Nanobody variants against Mini-ribonuclease 3

Target, Mini-ribonuclease 3 from Bacillota: MDTLLKAPCPDMRRMSALDLAFVGDGVYDLLAREYLLQEGPSPVKKLHVRKTALVCCKAQSRALAGLWEGLSQEEREIALRGRNAHVGHVPKNADIADYHGATALEALFGWLYLIGDIDRARELFLLAVEVLG

Starting binder, a 121-residue nanobody (VHH): EVQLVESGGGLVKPGGSLRLSCAASGFTGYLLRMAWFRQAPGKEREFVSAIGHNGFLGYVDSVKGRFTISRDNAKNSLYLQMNSLRAEDTAVYYCAARIKPSEDEDPKEYWGQGTLVTVSS

The two are predicted to dock like this:
Amino acid sequence: MDTLLKAPCPDMRRMSALDLAFVGDGVYDLLAREYLLQEGPSPVKKLHVRKTALVCCKAQSRALAGLWEGLSQEEREIALRGRNAHVGHVPKNADIADYHGATALEALFGWLYLIGDIDRARELFLLAVEVLG
Amino acid sequence: EVQLVESGGGLVKPGGSLRLSCAASGFTGYLLRMAWFRQAPGKEREFVSAIGHNGFLGYVDSVKGRFTISRDNAKNSLYLQMNSLRAEDTAVYYCAARIKPSEDEDPKEYWGQGTLVTVSS
């Protein structure tokens, strides 16, 4: 499956881990929103609360930890680049280790999306939900 | 009241097969997904496989290619076909259902009592 804009595949050699996490934040958020809508009718306010619970740094860090043993070597390398990336600002109320774990997970999802492996991104997202569950 | 009843467990040799069943009753609300979990002696319960309302299938990596989950919505039944069984598959297998009872209530997880699968040479 192509990227949503069907743009040419970016030169992955020029993508930083933070570039990947930037994209992955949106990819993971979209997956979470789609997942929640499949629950049937729900007030939008509850959808926002539950989405935040799925995509917050603590949840993402825990999800990555639970997924880790099932990741390929290449997937682990991408995630480690995200975890080790230097960031200038950590969100208020976030633990620094949780923030790094979240950035690692988002870098992985950004990478999967940009290389067009949407099936793997979908599989890992649903496993992440079951790990947290 | 929601009830989940597992069956089909037993003793089997490595390389053998078993088919687990889960009969579900007492639903009210929206069935979001059904799943199998397992708990080996001395270990934490782990995810095995799930099937969502939209038909999505998920498997933990250690069982992919060997286990097949399916659902019969007309009978409210969940199945797990387990092939090429290994000693490490020995566990109590639990059926689980995630149900949203109403628009105003959050989803809840319901569990069966489990069925024992023993894989022994």
């Amino acid at each position: 499956m192509d990227t949503l804009l069907k743009a040419p595949c970016p030169d992955m050699r020029r993508m930083s881990a933070l570039d990947l996490a930037f994209v992955g934040d949106g990819v993971y958020d979209l997956l979470a929103r789609e997942y929640l809508l499949q629950e049937g009718p729900s007030p939008v306010k509850k959808l926002h609360v539950r989405k935040t619970a799925l995509v917050c740094c603590k949840a993402q860090s825990r999800a990555l930890a639970g997924l880790w043993e099932g990741l390929s070597q290449e997937e682990r390398e991408i995630a480690l680049r995200g975890r080790n990336a230097h960031v200038g600002h950590v969100p208020k109320n976030a633990d620094i280790a949780d923030y790094h774990g979240a950035t690692a997970l988002e870098a992985l999802f950004g990478w999967l999306y940009l290389i067009g492996d949407i099936d793997r991104a979908r599989e890992l997202f649903l496993l992440a939900v079951e790990v947290l569950g | 009241e929601v009830q989940l009843v597992e069956s089909g467990g037993g003793l089997v040799k490595p390389g053998g097969s078993l088919r687990l069943s889960c009969a579900a009753s007492g639903f009210t609300g929206y069935l979001l997904r059904m799943a199998w979990f397992r708990q080996a002696p001395g270990k934490e319960r782990e995810f095995v496989s799930a099937i969502g309302h939209n038909g999505f299938l998920g498997y933990v990596d250690s069982v992919k290619g060997r286990f097949t989950i399916s659902r019969d919505n007309a009978k409210n039944s969940l199945y797990l076909q387990m092939n090429s069984l290994r000693a490490e598959d020995t566990a109590v297998y639990y059926c689980a259902a995630r149900i949203k009872p109403s628009e105003d209530e959050d989803p809840k997880e319901y569990w069966g009592q489990g069925t024992l699968v023993t894989v022994s040479s």

The site had two parts. On a helical face, target R122, E123, L126, L127 and E130 met binder R33, F47, F56 and K64. Along a helix-loop-helix stretch, target E39, P41, K46 and R50 met the binder's CDR1 and CDR3 loops.

All structures and binding effects described here were predicted by computation, and none was measured experimentally. Residues are numbered sequentially along each chain, without an antibody numbering scheme. Each mutant was made from the baseline, the best binder up to that point, and compared with it.

Mutant 1. Y59W+R98L changed CDR2 Y59, which grazed target L127, and CDR3 R98, which grazed target Y35 and G133. Predicted binding showed a large loss relative to the baseline. The mutant could not be placed reliably on the target. Such light contacts did not explain the loss, though either residue may have supported the binder's own loops.

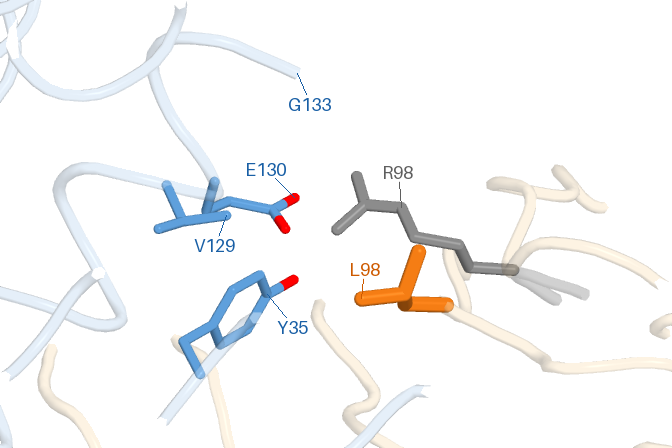
R98L near target Y35, V129, E130 and G133, with the old side chain in gray, the new one in orange and target residues in blue. Dashes in these pictures mark polar contacts in a single prediction; some don't hold up in repeat predictions, and the text doesn't count them.

Mutant 2. R98Y+K100Y replaced the same arginine along with CDR3 K100, which hydrogen-bonded to the backbone of target P41. Introduced into the binder, the pair gave a severely compromised predicted affinity. No dependable binding geometry emerged. Removing two positive charges near target E39 may have been costly, but the two mutations were not separated.

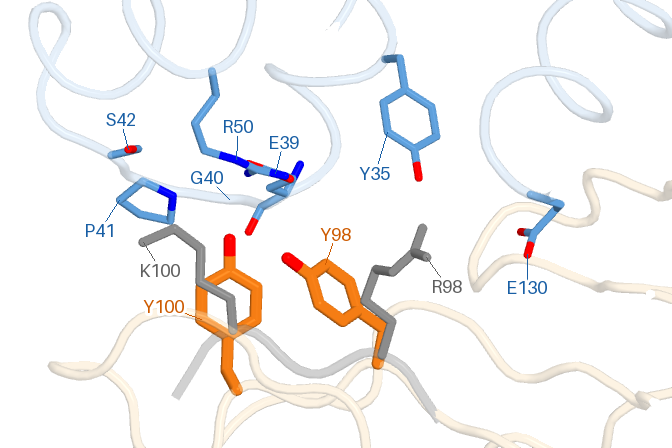
R98Y+K100Y overlaid on the baseline pose, near target Y35, E39, P41 and R50.

Mutant 3. L32W enlarged a CDR1 residue that rested against target E39. The variant was classed as affinity-lowering in the prediction. Its position on the target was uncertain, and the indole may have been too large for the space that leucine occupied.

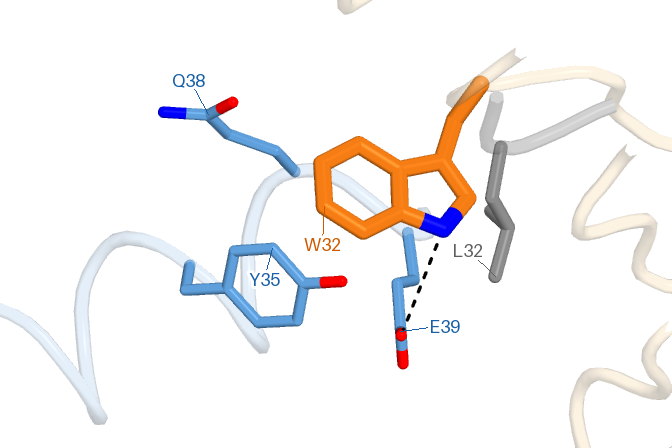
L32W beside target Y35, Q38 and E39.

Mutant 4. D104I changed a CDR3 residue whose backbone hydrogen-bonded to target K46. In the model, it appeared to impair binding, and no trustworthy complex was obtained. A backbone bond does not require aspartate, so the cost may have come from a branched side chain reshaping the loop, or from losing negative charge near the lysine.

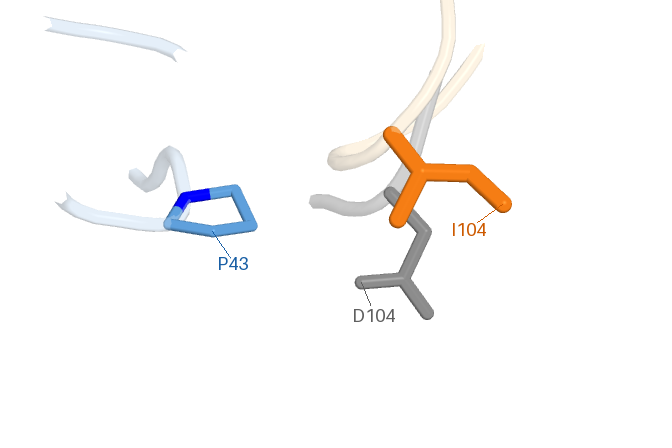
D104I beside target P43.

Mutant 5. F56Y+K100R altered CDR2 F56, which lay against target R122 and L126, and K100, the hydrogen-bond partner of target P41. The model said the pair left the interface about as strong as before, and the starting design remained the baseline. Y56 contacted target Y35 and L126, while R100 bonded to the backbones of target E39 and P41 but approached the like charge of target R50. That arginine lost its contact with binder P107 and gained bonds to binder E105 and D106, and binder D61 formed a salt bridge with target R120. The gains and costs may have cancelled.

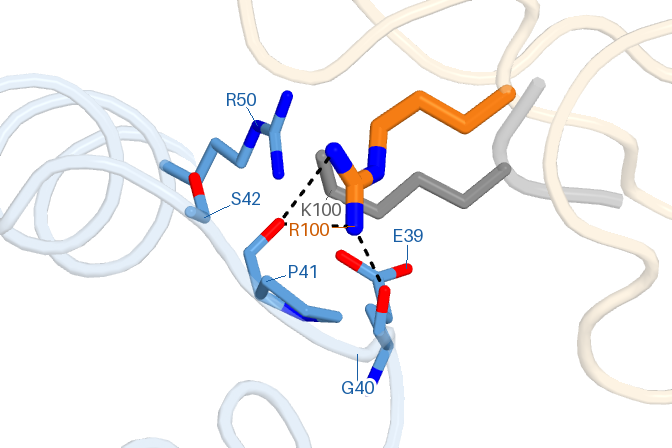
K100R among target E39, G40, P41, S42 and R50.

Mutant 6. G58L+E109N changed a CDR2 glycine and a CDR3 glutamate, neither in steady contact with the target. The computed result was a large gain in binding, and this mutant became the baseline. L58 settled against target L126 and L127, whereas N109 only brushed target G133. Covering two hydrophobic leucines was the likelier explanation, although neither mutation was tested alone.

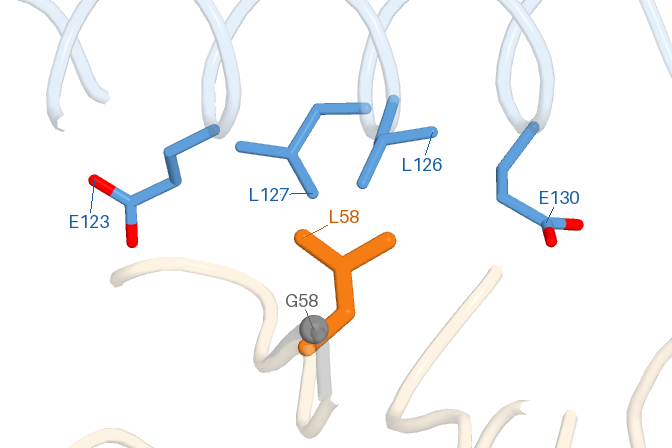
G58L with target E123, L126, L127 and E130.

Mutant 7. A50Y put an aromatic ring at a CDR2 position that had only light contact with target E130. It gave a predicted affinity that was badly compromised, with no well-defined docking arrangement. There was probably too little room for tyrosine so close to where binder R33 and F47 met the same glutamate.

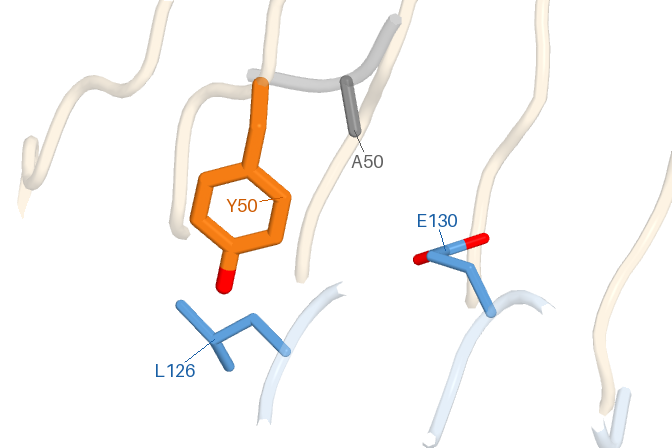
A50Y near target L126 and E130.

Mutant 8. R33H+P107R replaced CDR1 R33, salt-bridged to target E130, and CDR3 P107, which leaned on target R50. The prediction marked the variant as strongly affinity-lowering, and its contacts could not be assigned. Histidine, shorter and mostly neutral, would be unlikely to keep the salt bridge, and the new arginine could have repelled target R50. Either effect might have sufficed.

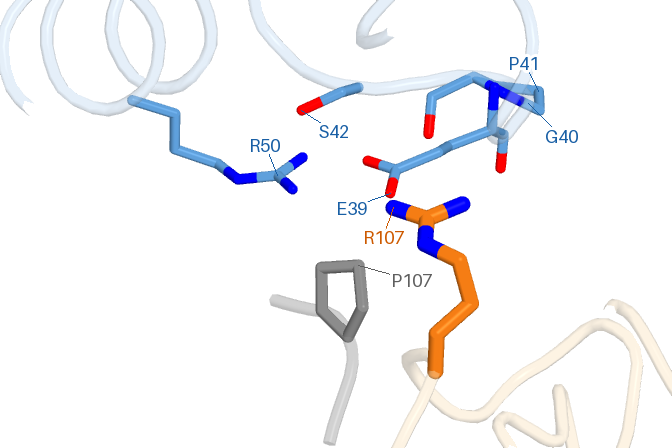
P107R overlaid on the baseline pose, near target E39, P41, S42 and R50.

Mutant 9. Y30E+L58K placed charges at CDR1 Y30, which skimmed target E39 in this baseline, and at L58, which covered target L126 and L127. The pair appeared to impair modelled binding greatly, and no reliable complex resulted. An ammonium group would be poorly solvated against leucines, and E30 may also have been repelled by target E39.

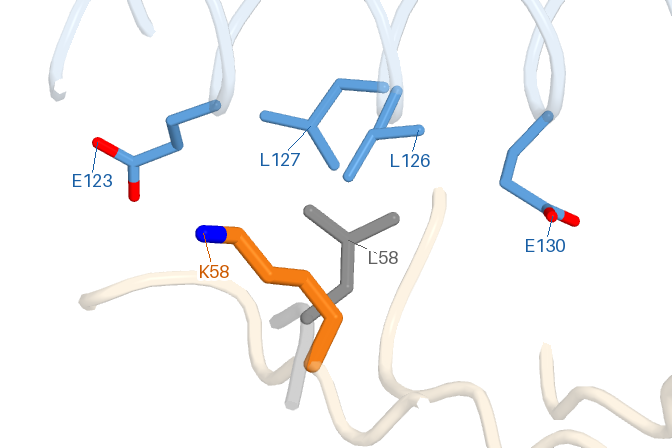
L58K with target E123, L126, L127 and E130.

Mutant 10. R33V+E103M exchanged the arginine paired with target E130 and a CDR3 glutamate that sat against target P41. The model said the pair weakened the interface sharply and left the binder's placement unresolved. Valine cannot form a salt bridge. Both mutants lacking R33 fared poorly, which suggested that the bridge mattered, but each carried a second mutation.

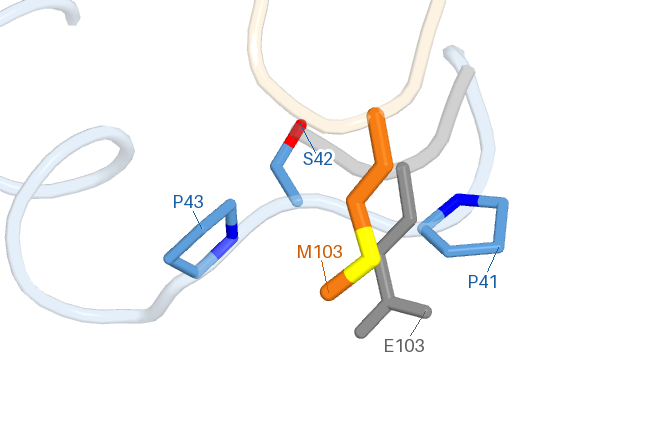
E103M beside target P41, S42 and P43.

Mutant 11. L58Y changed only the residue lying over target L126 and L127. Computed binding fell far below the baseline, with no convincing bound arrangement. The spot probably required a particular shape as well as nonpolar character, and the long, rigid phenol may not have fitted where leucine did.

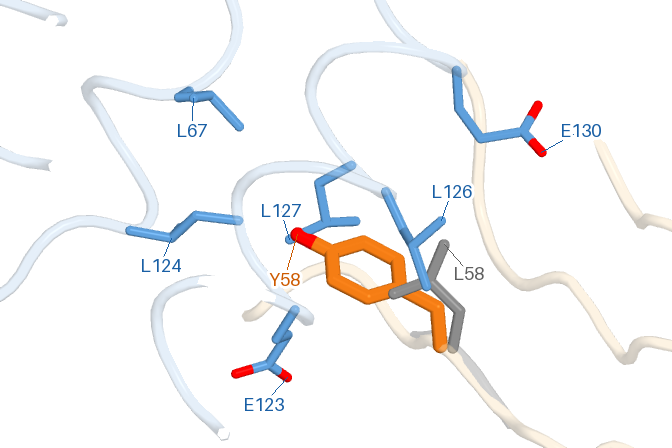
L58Y overlaid on the baseline pose, near target L67, E123, L126, L127 and E130.

Mutant 12. F56A+Y59R altered two CDR2 aromatics: F56, against target R122 and L126, and Y59, at the fringe of target E123 and L127. Together they gave a greatly reduced predicted affinity, and the model settled on no clear orientation. Alanine would have left part of target L126 uncovered, although R59 could also have contributed.

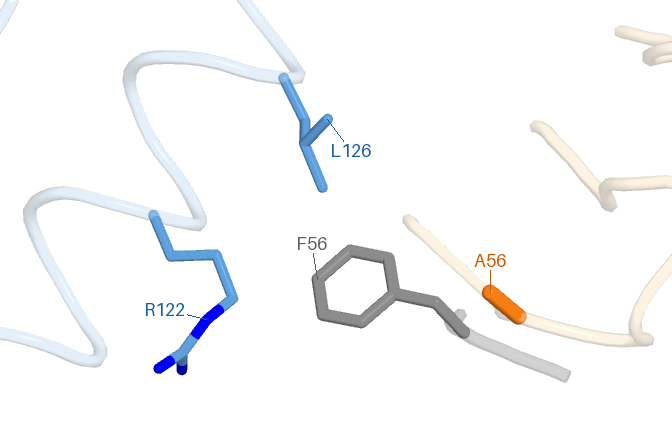
F56A beside target R122 and L126.

Mutant 13. G52Y added a side chain at a CDR2 position with no persistent target contact. The variant was predicted to be affinity-enhancing and became the baseline. Y52 lay against target L126 and hydrogen-bonded to target E130, while binder P107 replaced K100 in contact with target E39. Tyrosine probably suited this position because its ring could cover the leucine while its hydroxyl reached the neighbouring carboxylate.

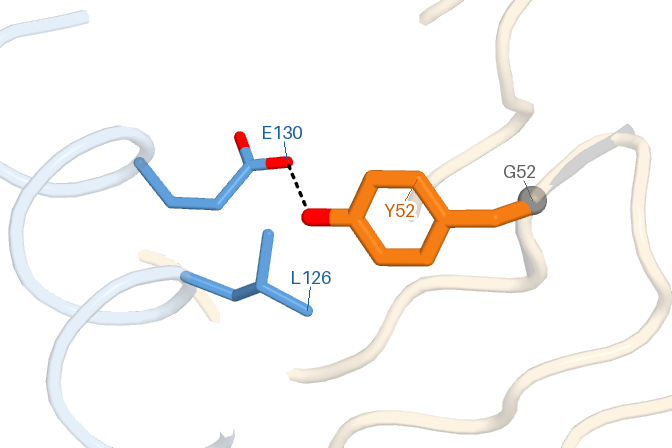
G52Y with target L126 and E130.

Mutant 14. D106L replaced a CDR3 aspartate that formed a salt bridge with target K46. It appeared to have little effect on predicted binding and was not kept. L106 rested against target R50 instead. Either the bridge contributed little or the new packing made up for it.

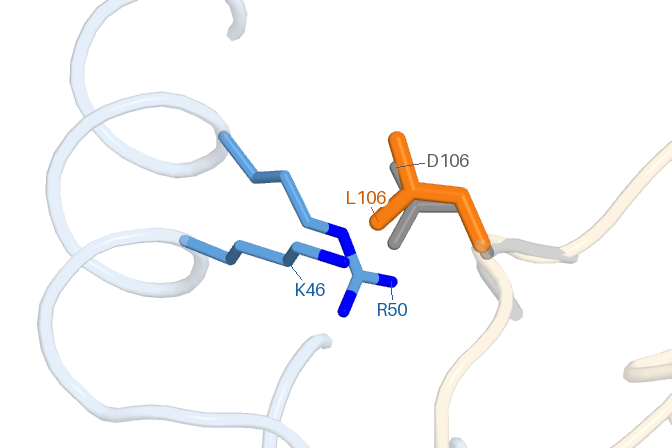
D106L near target K46 and R50.

Mutant 15. L57K+K100R changed CDR2 L57, which had no lasting target contact, and K100, which touched target G40 and P41 and bonded to the latter's backbone. The model said interface strength was essentially intact, and the baseline stood. K57 likewise made no steady contact. R100 bonded to the backbones of target E39, G40 and P41, a benefit perhaps offset by its closeness to target R50 and by binder E103 losing contact with target P41.

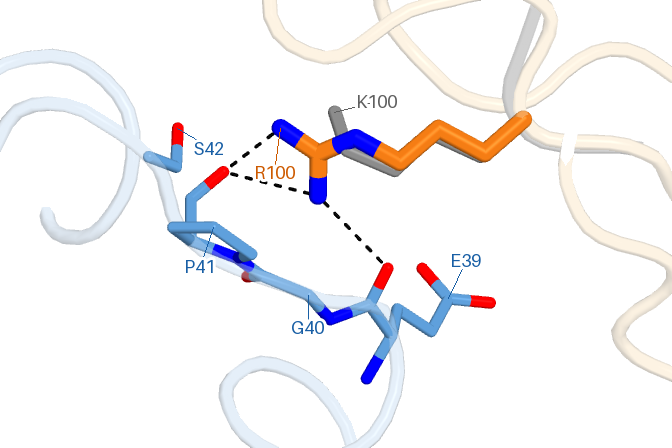
K100R beside target E39, G40, P41 and S42.

Mutant 16. F56Y+D106E added a hydroxyl to the ring lying on target R122 and L126 and lengthened the acid paired with target K46. The result was a predicted gain in binding, and both mutations entered the baseline. Y56 kept the same partners. E106 formed a salt bridge with target R50, hydrogen-bonded to target S42 and lay along target K46. Binder R98 gained contact with target E39, and binder D61 lost both a salt bridge to target R120 and an unfavorable approach to target E123. Glutamate's longer reach may have helped, but its share was not isolated.

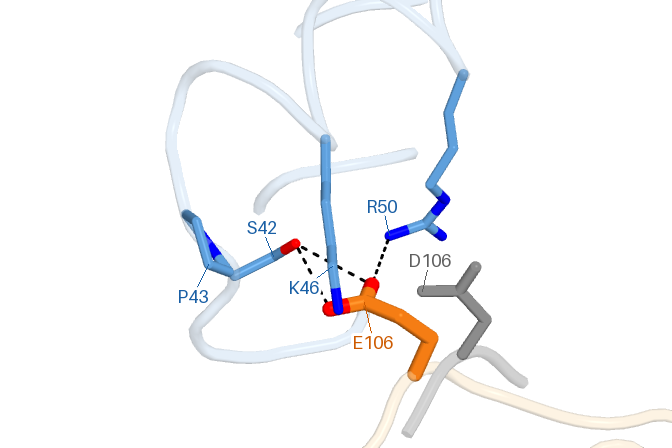
D106E among target S42, P43, K46 and R50.

Mutant 17. L32H placed a polar ring at the CDR1 position resting on target E39. The variant was computed to be affinity-preserving and was not carried forward. H32 contacted target Y35, Q38 and E39, hydrogen-bonding to the tyrosine and to the glutamine's backbone. Nearby contacts shifted: binder R98 left target E39, binder E106 lost its bond to target S42, and binder K100 replaced R98 near target R50. These shifts and the cost of desolvating histidine may have balanced the new bonds. Its smaller ring apparently fitted better than tryptophan's.

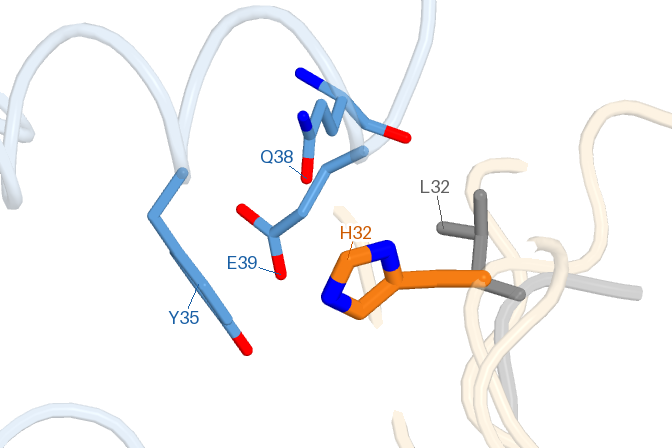
L32H beside target Y35, Q38 and E39.

Mutant 18. K100R+E106D changed the lysine on target G40 and P41 and shortened the glutamate touching target S42, K46 and R50. The pair appeared to leave modelled binding about the same, so the baseline was retained. R100 still lay on the loop but bonded to the backbone of target E39. D106 paired with target K46 again, and binder P107 lost contact with target R50. This parity cautioned against crediting E106 alone for the gain in mutant 16, since Y56 may have contributed there or R100 may have compensated here.

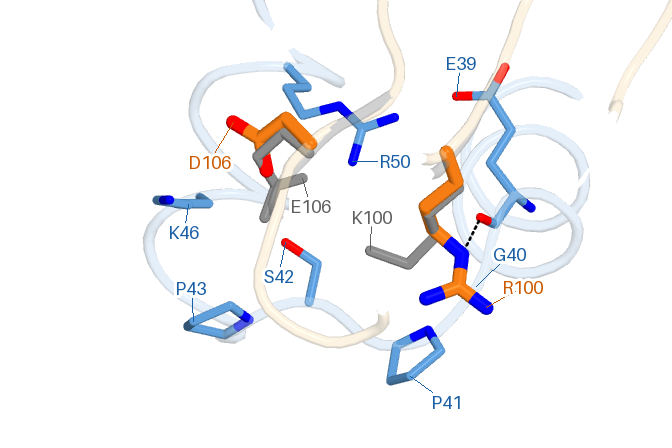
K100R+E106D with target E39, G40, P41, S42, K46 and R50.

The best design was mutant 16, which carried G52Y+F56Y+G58L+D106E+E109N relative to the start. It was predicted to bind far better than the starting design, and its interface was modelled with confidence.

Final binder: EVQLVESGGGLVKPGGSLRLSCAASGFTGYLLRMAWFRQAPGKEREFVSAIYHNGYLLYVDSVKGRFTISRDNAKNSLYLQMNSLRAEDTAVYYCAARIKPSEDEEPKNYWGQGTLVTVSS

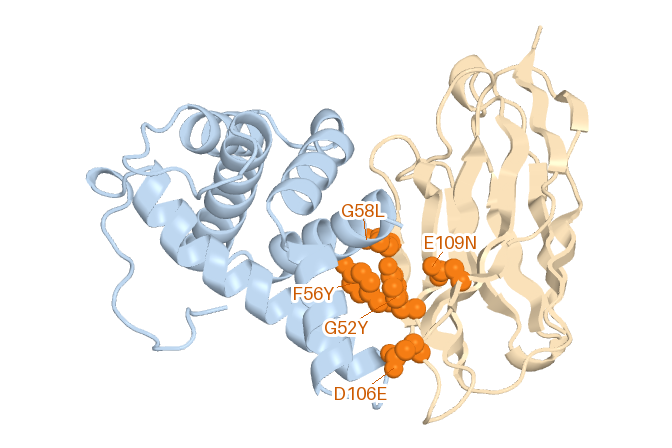
The whole final complex, with the target in pale blue, the binder in pale orange and side chains that differ from the start as orange spheres.

The predictions favored a binder that covered target L126 and L127 with closely fitting side chains: leucine at 58, tyrosine at 52, an aromatic ring at 56 and framework F47, which was never varied. Beside that patch, they favored polar partners for target E130, namely a salt bridge from R33 and a hydrogen bond from Y52.

On the stretch from target E39 to R50, the predictions allowed more variety. The better designs had leucine or histidine at binder position 32, kept R98, D104 and P107, and offered lysine or arginine at 100 to the target's loop backbone. Position 106 accepted aspartate, leucine or glutamate, the last appearing in the best design. Extra hydrogen bonds in this region did not reliably raise predicted affinity.

The clearest things to avoid, each tested alone, were tyrosine at binder position 50 or 58, tryptophan at 32 and isoleucine at 104. With less certainty, because the mutations came in pairs, the predictions also disfavored replacing R33, Y59 or R98, trimming the ring at 56, and placing a charge at 58 against the target's leucines.